# Side-chain swaps in a minibinder for a Gordonia oxidoreductase

The target is a PPOX class F420-dependent oxidoreductase from Gordonia.

Target sequence: MSEPTLSDPAIRDFLTSGTKTGHLGYTAADGRPLVVPVWFVLDGDRIAFNTGATTAKGRALLRDSRVVMAVDLPEPPFGFVQVQGIARVTDDLDEVRRIATMCGARYMGAERAEEFGARNGVTGELGIWIEPSKVIASLDVTA

Starting minibinder, 74 residues: GESLEIRFRRLVAEARKYKDSPQFLYIMGVDEAQNLEEENKGDPDVDQKIADAIAVFAPLYQEYKAEYEAAQAQ

Co-folded model of the target and the binder:
């Protein structure tokens, strides 16, 4: 039977509800595993977010595309999704701005979406997609 | 070569645009801390530089905390 994917409506609903951050796992230049919170959205069947090209995170993703993202709900009904995958990077300013505007809409509301998009739709900012290779989900744990 | 004072002043100015989102503020703070760690690897002052960068957000967190606690007391 089918394995979990980002096209599964229940997984999509879990990932997009509320303002849960994604905990992005990536590899530092010296090989250490690092994890940070990021704002994210779904763009089709990929996770999408922005980061600056010269940030530690941005430099790492340009160097090593292997990533993981974990999203959890630490209160009832609890839940967890882990997405393992490959980061794809764009510096196309229209795409960067589009992704940032969607993040702004999700986390700051529609009225500030364009402000956040303009903040990130500039040279030096990257759009990142995570193309999933494996999804692990445990939803509605206490239902 | 930008001095840390100028860099942190710029960071505070940007952070104030988002002072109503403590979530975005701590994302900015984590990013800055990680940037400083990478840029200053091997520098004995790196922990202080990270602490100084995190401290930049303290007034904004206090503003949010006061409003949150006032709302909870209703």
């Amino acid at each position: 039977m089918s394995e979990p994917t980002l096209s599964d409506p229940a997984i999509r609903d879990f990932l997009t509800s509320g303002t849960k951050t994604g905990h992005l796992g990536y590899t530092a230049a010296d090989g250490r595993p690092l994890v940070v919170p990021v704002w994210f959205v779904l763009d089709g069947d990929r996770i999408a977010f922005n980061t600056g090209a010269t940030t530690a995170k941005g430099r790492a993703l340009l160097r090593d595309s292997r990533v993981v993202m974990a999203v959890d709900l630490p209160e009832p009904p609890f839940g967890f999704v882990q997405v393992q995958g490959i980061a794809r990077v764009t510096d196309d300013l229209d795409e960067v701005r589009r992704i940032a505007t969607m993040c702004g809409a999700r986390y700051m509301g529609a009225e500030r979406a364009e402000e956040f998009g303009a903040r990130n739709g500039v040279t030096g900012e990257l759009g990142i997609w995570i193309e999933p290779s494996k999804v692990i989900a445990s939803l509605d744990v206490t239902a | 070569g930008e001095s840390l004072e100028i860099r942190f002043r710029r960071l505070v100015a940007e952070a104030r645009k988002y002072k109503d989102s403590p979530q975005f503020l701590y994302i900015m703070g984590v990013d800055e801390a990680q940037n400083l760690e990478e840029e200053n690897k091997g520098d004995p002052d790196v922990d202080q530089k990270i602490a100084d960068a995190i401290a930049v957000f303290a007034p904004l967190y206090q503003e949010y905390k006061a409003e949150y606690e006032a709302a909870q007391a209703q």

Every structure and change in binding described here is a computer prediction, not a measurement.

## Helices 1 and 2

Q: In the starting design, our first parent, the binder's K17 hydrogen-bonds through its backbone to target R112. Binder F24 lies against target W39, F116 and R119, and binder Y26 against target P37. What happens with K17->A, F24->Y and Y26->G?

A: Predicted affinity decreases sharply, and the variant cannot be placed reliably on the target. Glycine removes a ring from P37 and tends to destabilize helices, a plausible cost, though the three swaps cannot be separated.

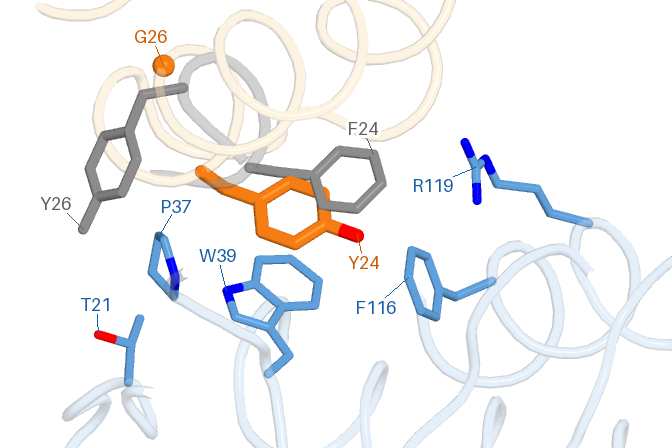
F24->Y and Y26->G on the parent's pose near target P37, W39 and F116, with old side chains gray, new ones orange and target residues blue. Dashes in these pictures mark polar contacts in a single prediction; some don't hold up in repeat predictions, and the text doesn't count them.

Q: On binder helix 2, D31 forms a salt bridge with target K57, and E37 forms one with target R32. How do D31->P and E37->D fare?

A: There is a large decrease in predicted affinity, with no dependable pose. Proline removes a charge and interrupts the helix's hydrogen bonding, while aspartate keeps its charge but has less reach. Either could matter.

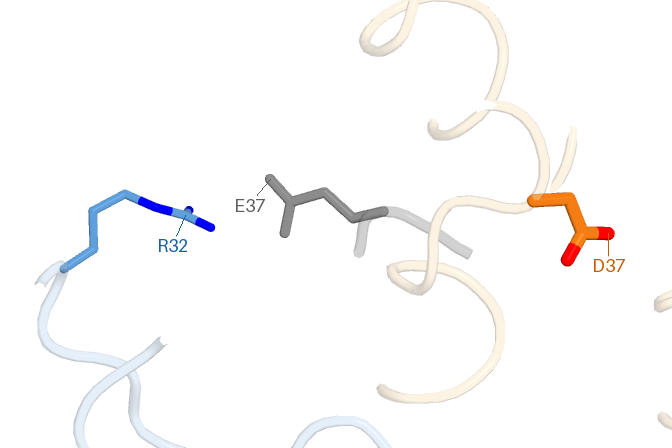
E37->D on the parent's pose, beside target R32.

Q: Binder E14 pairs with target R119, K17 has its backbone bond to target R112, and E38 touches target A56 while pairing with R59. What follows from E14->Q, K17->R and E38->Q?

A: Predicted affinity decreases steeply, and the binder's position becomes uncertain. Glutamine resembles glutamate in shape but cannot form a salt bridge, so the likely cost is two fewer acids facing the target's arginines.

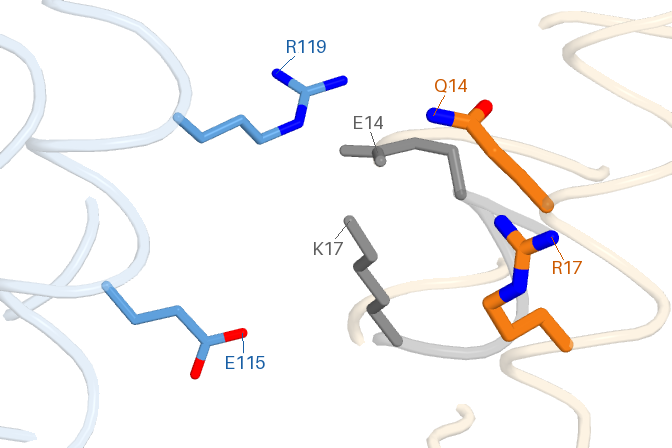
K17->R and E14->Q on the parent's pose, with target E115 and R119.

Q: Binder Q34 hydrogen-bonds to the target's Y26 and rests on its V36, while binder E39 has no lasting contact. What if Q34->L and E39->Q accompany E14->Q, at the acid paired with target R119?

A: Predicted affinity decreases. Binder L34 still touches V36, but the hydrogen bond and the R119 salt bridge are gone. Contact with target M108 also passes from binder Y18 to S21. The missing polar bonds may be responsible, although no swap is isolated.

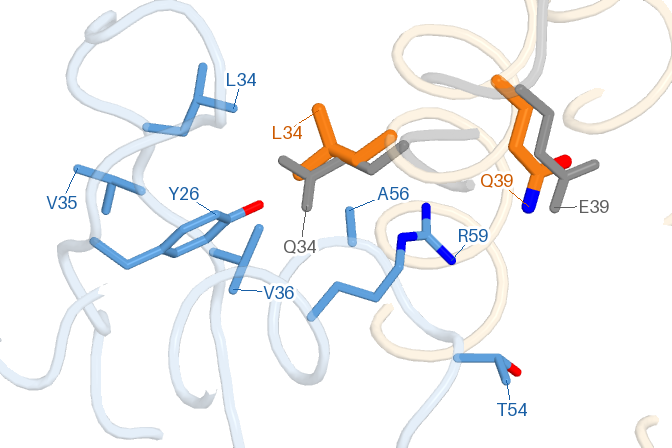
Q34->L and E39->Q, with target residues including Y26, V36 and A56.

Q: The binder's Y26, early in helix 2, sits against target P37. What does Y26->D do by itself?

A: This one swap brings a large decrease in predicted affinity and leaves no trustworthy pose. Aromatic rings stack well against proline, and a short, charged side chain is probably a poor substitute on that nonpolar surface.

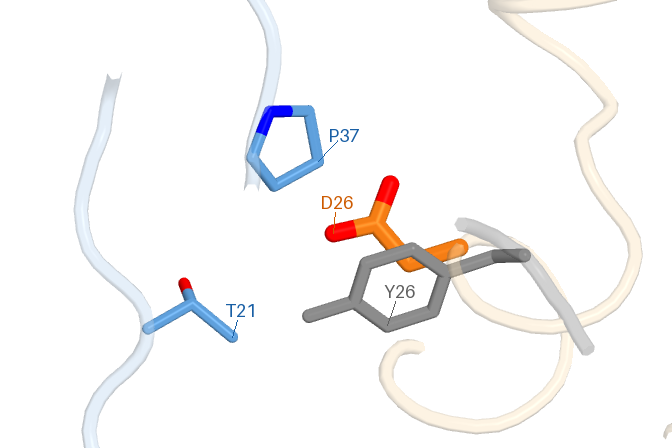
Y26->D on the parent's pose, near target T21 and P37.

## The far end of helix 2

Q: Binder V30 rests on target V36 and P37. Binder N35 touches target T55 and hydrogen-bonds to the backbone of A56, and binder E38 meets A56 and R59. What comes of V30->L, N35->Y and E38->Y?

A: Predicted affinity decreases greatly, with no reliable placement. All three replacements are larger and may crowd the interface, and tyrosine cannot reproduce the salt bridge to R59.

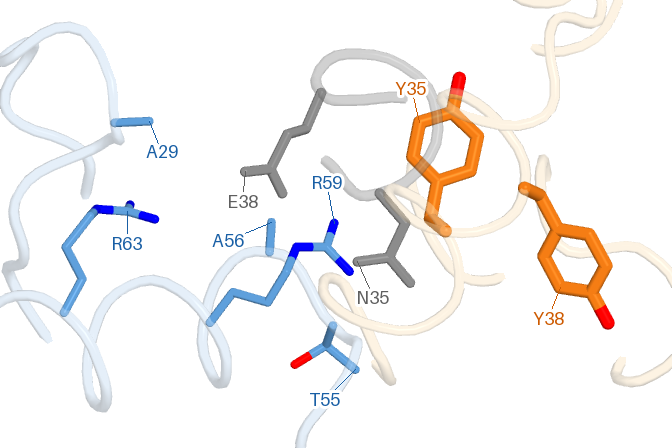
N35->Y and E38->Y on the parent's pose, near target T55, A56 and R59.

Q: Binder E37 pairs with target R32, and binder K41, in the next loop, with target D30. E39 has no regular partner. What about E37->L, E39->L and K41->L?

A: The pose becomes uncertain as predicted affinity decreases sharply. Leucine can form neither salt bridge, and a greasy patch presumably suits this charged edge of the target poorly.

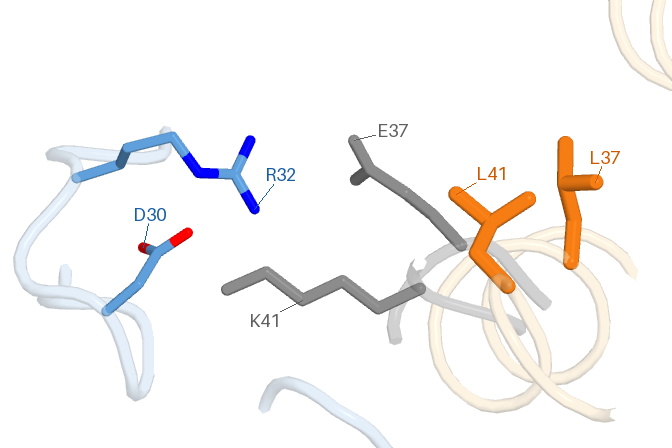
K41->L and E37->L on the parent's pose, facing target D30 and R32.

## Around the target's R112 and R119

Q: At the end of binder helix 1, Y18 lies against target M108, R112, F116 and R119. What is the effect of Y18->H?

A: Predicted affinity increases, and this variant becomes the parent. H18 keeps contact with R119 and bonds through its backbone to R112. Binder K19 gains a backbone bond to R112 too, and D20 a salt bridge to R119. Meanwhile binder K17 lets go of R112, and E14 and F24 of R119. The smaller ring may let the neighboring loop settle differently against the two arginines.

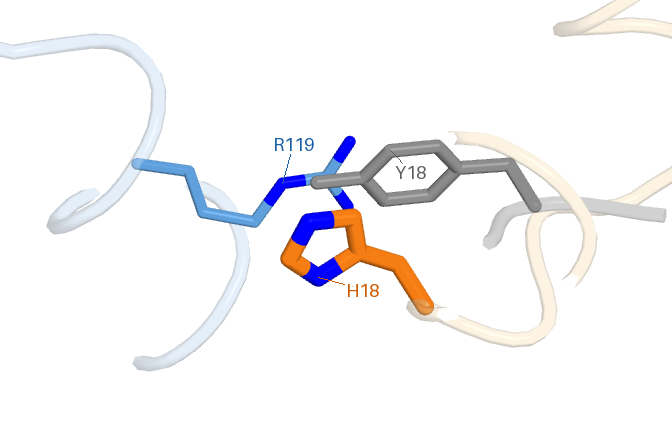
Y18->H beside target R119, with the old binder laid onto the new pose.

## The face of helix 2 and the surrounding positions

Q: In this parent, binder F24 lies against target W39 and F116, and binder V30 against target V36. Where do F24->Q and V30->K lead?

A: They lead to a large decrease in predicted affinity and no convincing pose. Both put polar groups against nonpolar surfaces, which likely sacrifices packing and makes it costly to exclude water.

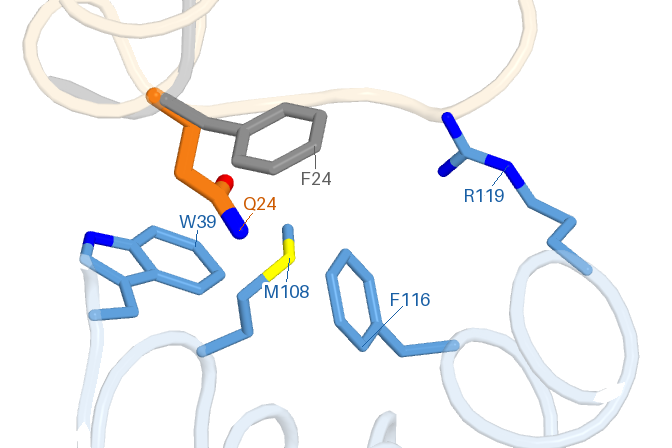
F24->Q on the parent's pose, with target W39, M108, F116 and R119.

Q: Binder I54, in helix 3, has no persistent contact with the target. What does I54->V change?

A: Predicted affinity is essentially unchanged, and the parent stays. V54 also makes no lasting contact, so losing one methyl group here seems harmless. Elsewhere, binder K41 pairs with target D30, without evident benefit.

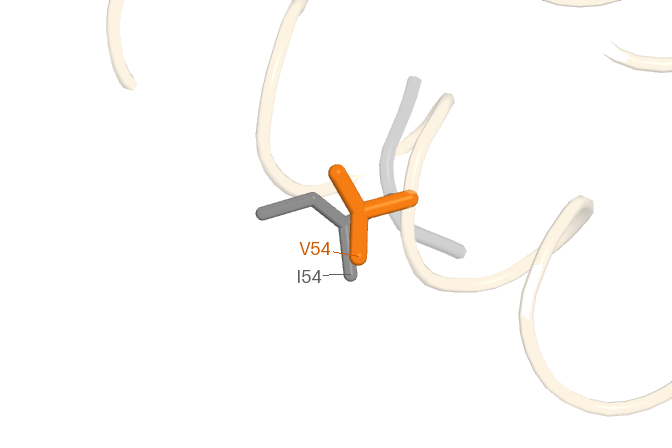
I54->V, with no target residue close enough to be drawn.

Q: Binder Q34 now only grazes the target's Y26, L34, V36 and A56, while binder E37 pairs with target R32. How do Q34->N and E37->Q turn out?

A: Predicted affinity decreases markedly, and no pose is dependable. Given how little Q34 touches, losing the charge opposite R32 is the likelier cause, but the shorter asparagine could contribute.

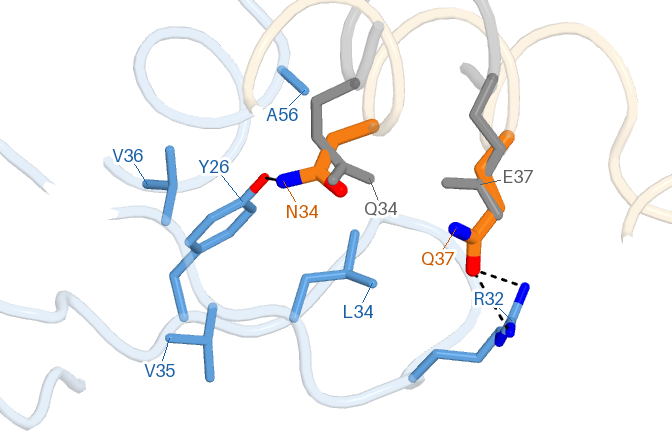
Q34->N and E37->Q, with target residues including Y26, R32 and V36.

Q: Binder S21, in the loop before helix 2, brushes target W39. What happens with S21->F?

A: Predicted affinity decreases. The new ring only skims target W39 and Y107, and binder K41 pairs with target D30 elsewhere. These contacts do not explain the loss; perhaps the loop accommodates a small polar residue more easily.

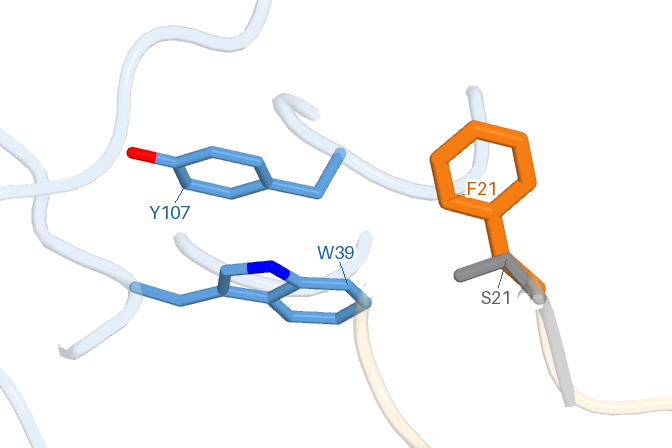
S21->F near target W39 and Y107.

Q: Binder F24 still rests on target W39 and F116, and binder Q34 sits loosely near target V36. What do F24->Y and Q34->L do together?

A: The pair increases predicted affinity and is carried into the next parent. Y24 keeps both aromatic contacts and adds a hydrogen bond to target N120, while binder L34 settles on V36. Binder S21 reaches target M108, and D20 comes near the like-charged target E115.

The added hydroxyl and the nonpolar contact could each help. Both swaps appeared earlier in losing variants, with other companions and another parent, so a group's result need not describe each member.

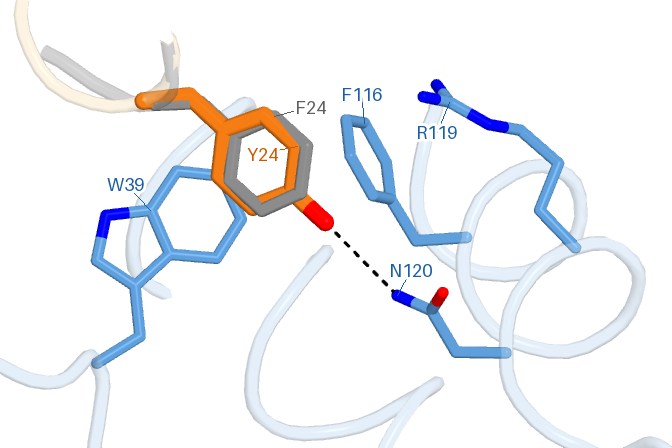
F24->Y with target W39, F116, R119 and N120.

## The connecting loop and both ends of the interface

Q: Binder K19 bonds through its backbone to target R112, while K17 and I54 have no steady partners. What results from K17->E, K19->G and I54->V?

A: Predicted affinity holds about level, so the swaps are not kept. E17 and V54 find no partners, and G19 preserves the bond to R112. That fits an interaction made by the main chain, which needs no lysine.

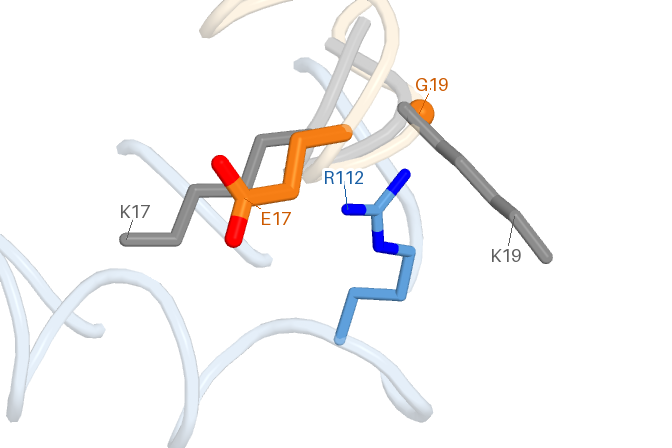
K19->G and K17->E near target R112.

Q: Binder V30 meets target V36 and P37, N35 meets target T55 and the A56 backbone, and E37 pairs with target R32. What do V30->L, N35->H and E37->A bring?

A: Predicted affinity decreases heavily, leaving the placement in doubt. Alanine cannot pair with R32, and the other two swaps add bulk at what may be snug sites. Any of them could be responsible.

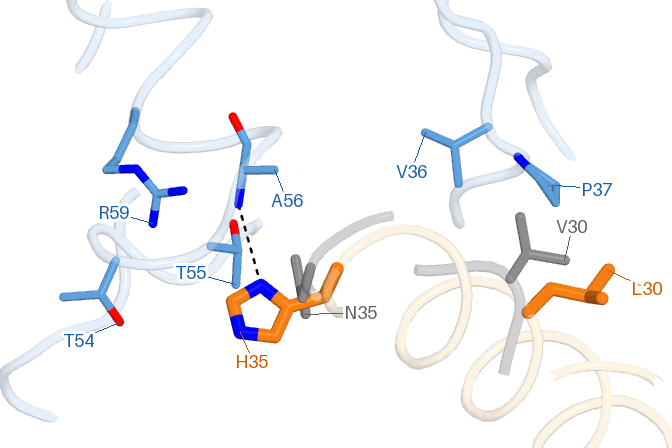
N35->H and V30->L, with target residues including V36, P37, T55 and A56.

Q: Binder D20 pairs with target R119 while lying near E115. Binder Y26 now touches target P37 only lightly, and E38 meets target A56 and R59. What about D20->N, Y26->K and E38->I?

A: A large decrease in predicted affinity follows, without a reliable pose. Any relief from repulsion by E115 is probably outweighed by removing two salt bridges and the ring beside P37.

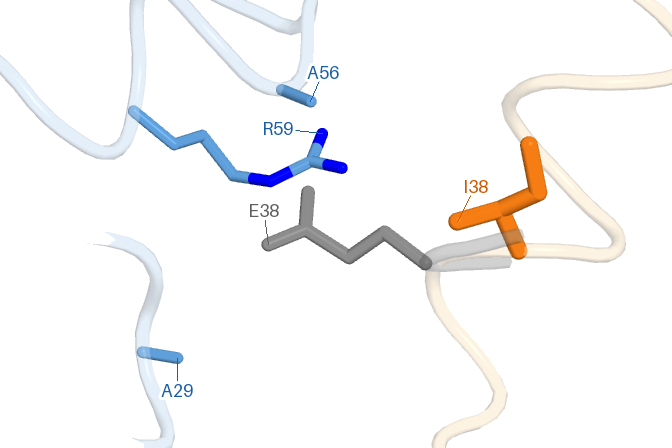
E38->I on the parent's pose, near target A29, A56 and R59.

Q: Binder K19 holds its backbone bond to target R112, while L36 in helix 2 and L60 in helix 3 have no lasting target contact. How do K19->D, L36->F and L60->M fare?

A: Predicted affinity increases, and all three swaps are kept. D19 retains the backbone bond, and F36 and M60 make no steady contact with the target. Binder I27 gains contact with target V38, while binder L34 loses target V36. An acid may suit the arginine-rich surroundings, though D19 shows no salt bridge, or the other swaps may adjust the binder's own packing. The contacts do not settle it.

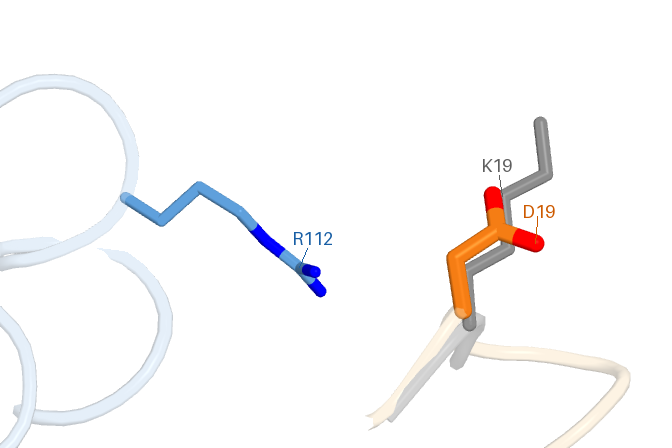
K19->D beside target R112.

## What this target wants

That last variant is the best overall, with predicted affinity far above the start and a confidently modelled interface. It carries Y18->H, K19->D, F24->Y, Q34->L, L36->F and L60->M.

Final sequence: GESLEIRFRRLVAEARKHDDSPQYLYIMGVDEALNFEEENKGDPDVDQKIADAIAVFAPMYQEYKAEYEAAQAQ

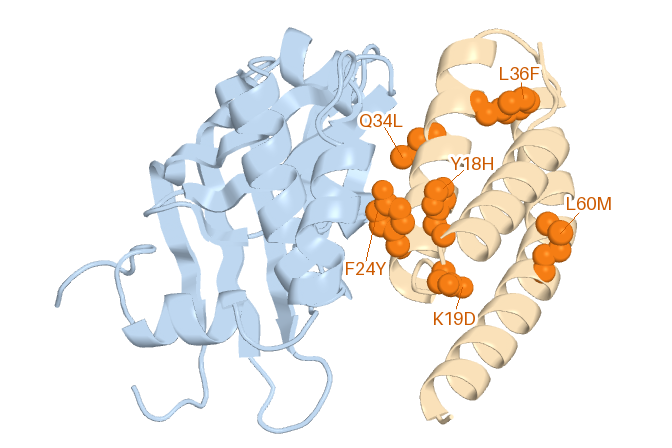
The final complex, with the target pale blue, the binder pale orange and side chains that differ from the start as orange spheres.

The predictions favor a nonpolar center on binder helix 2, with Y26, I27 and V30 covering the target's V36, P37, V38 and W39. An aromatic residue suits binder position 24, where tyrosine meets target W39 and F116 and also bonds to N120. Polar anchors flank this center: binder Q23 bonds to target W39 and the T19 backbone, and binder N35 to the target's A56 backbone.

Around the rim, the predictions favor complementary charges. Binder D20, D31, E37 and E38 face target R119, K57, R32 and R59, respectively, and binder K41 faces target D30. Most evidence for these pairs comes from grouped swaps, so their individual worth is uncertain. Histidine is preferred to tyrosine at binder position 18, with the backbone of residues 18 and 19 holding target R112.

The predictions argue against aspartate at binder position 26 and phenylalanine at 21, each tested alone. Less directly, they discourage neutralizing the paired acids, enlarging V30 or N35, replacing the nonpolar center with polar side chains, and putting glycine or proline within helix 2.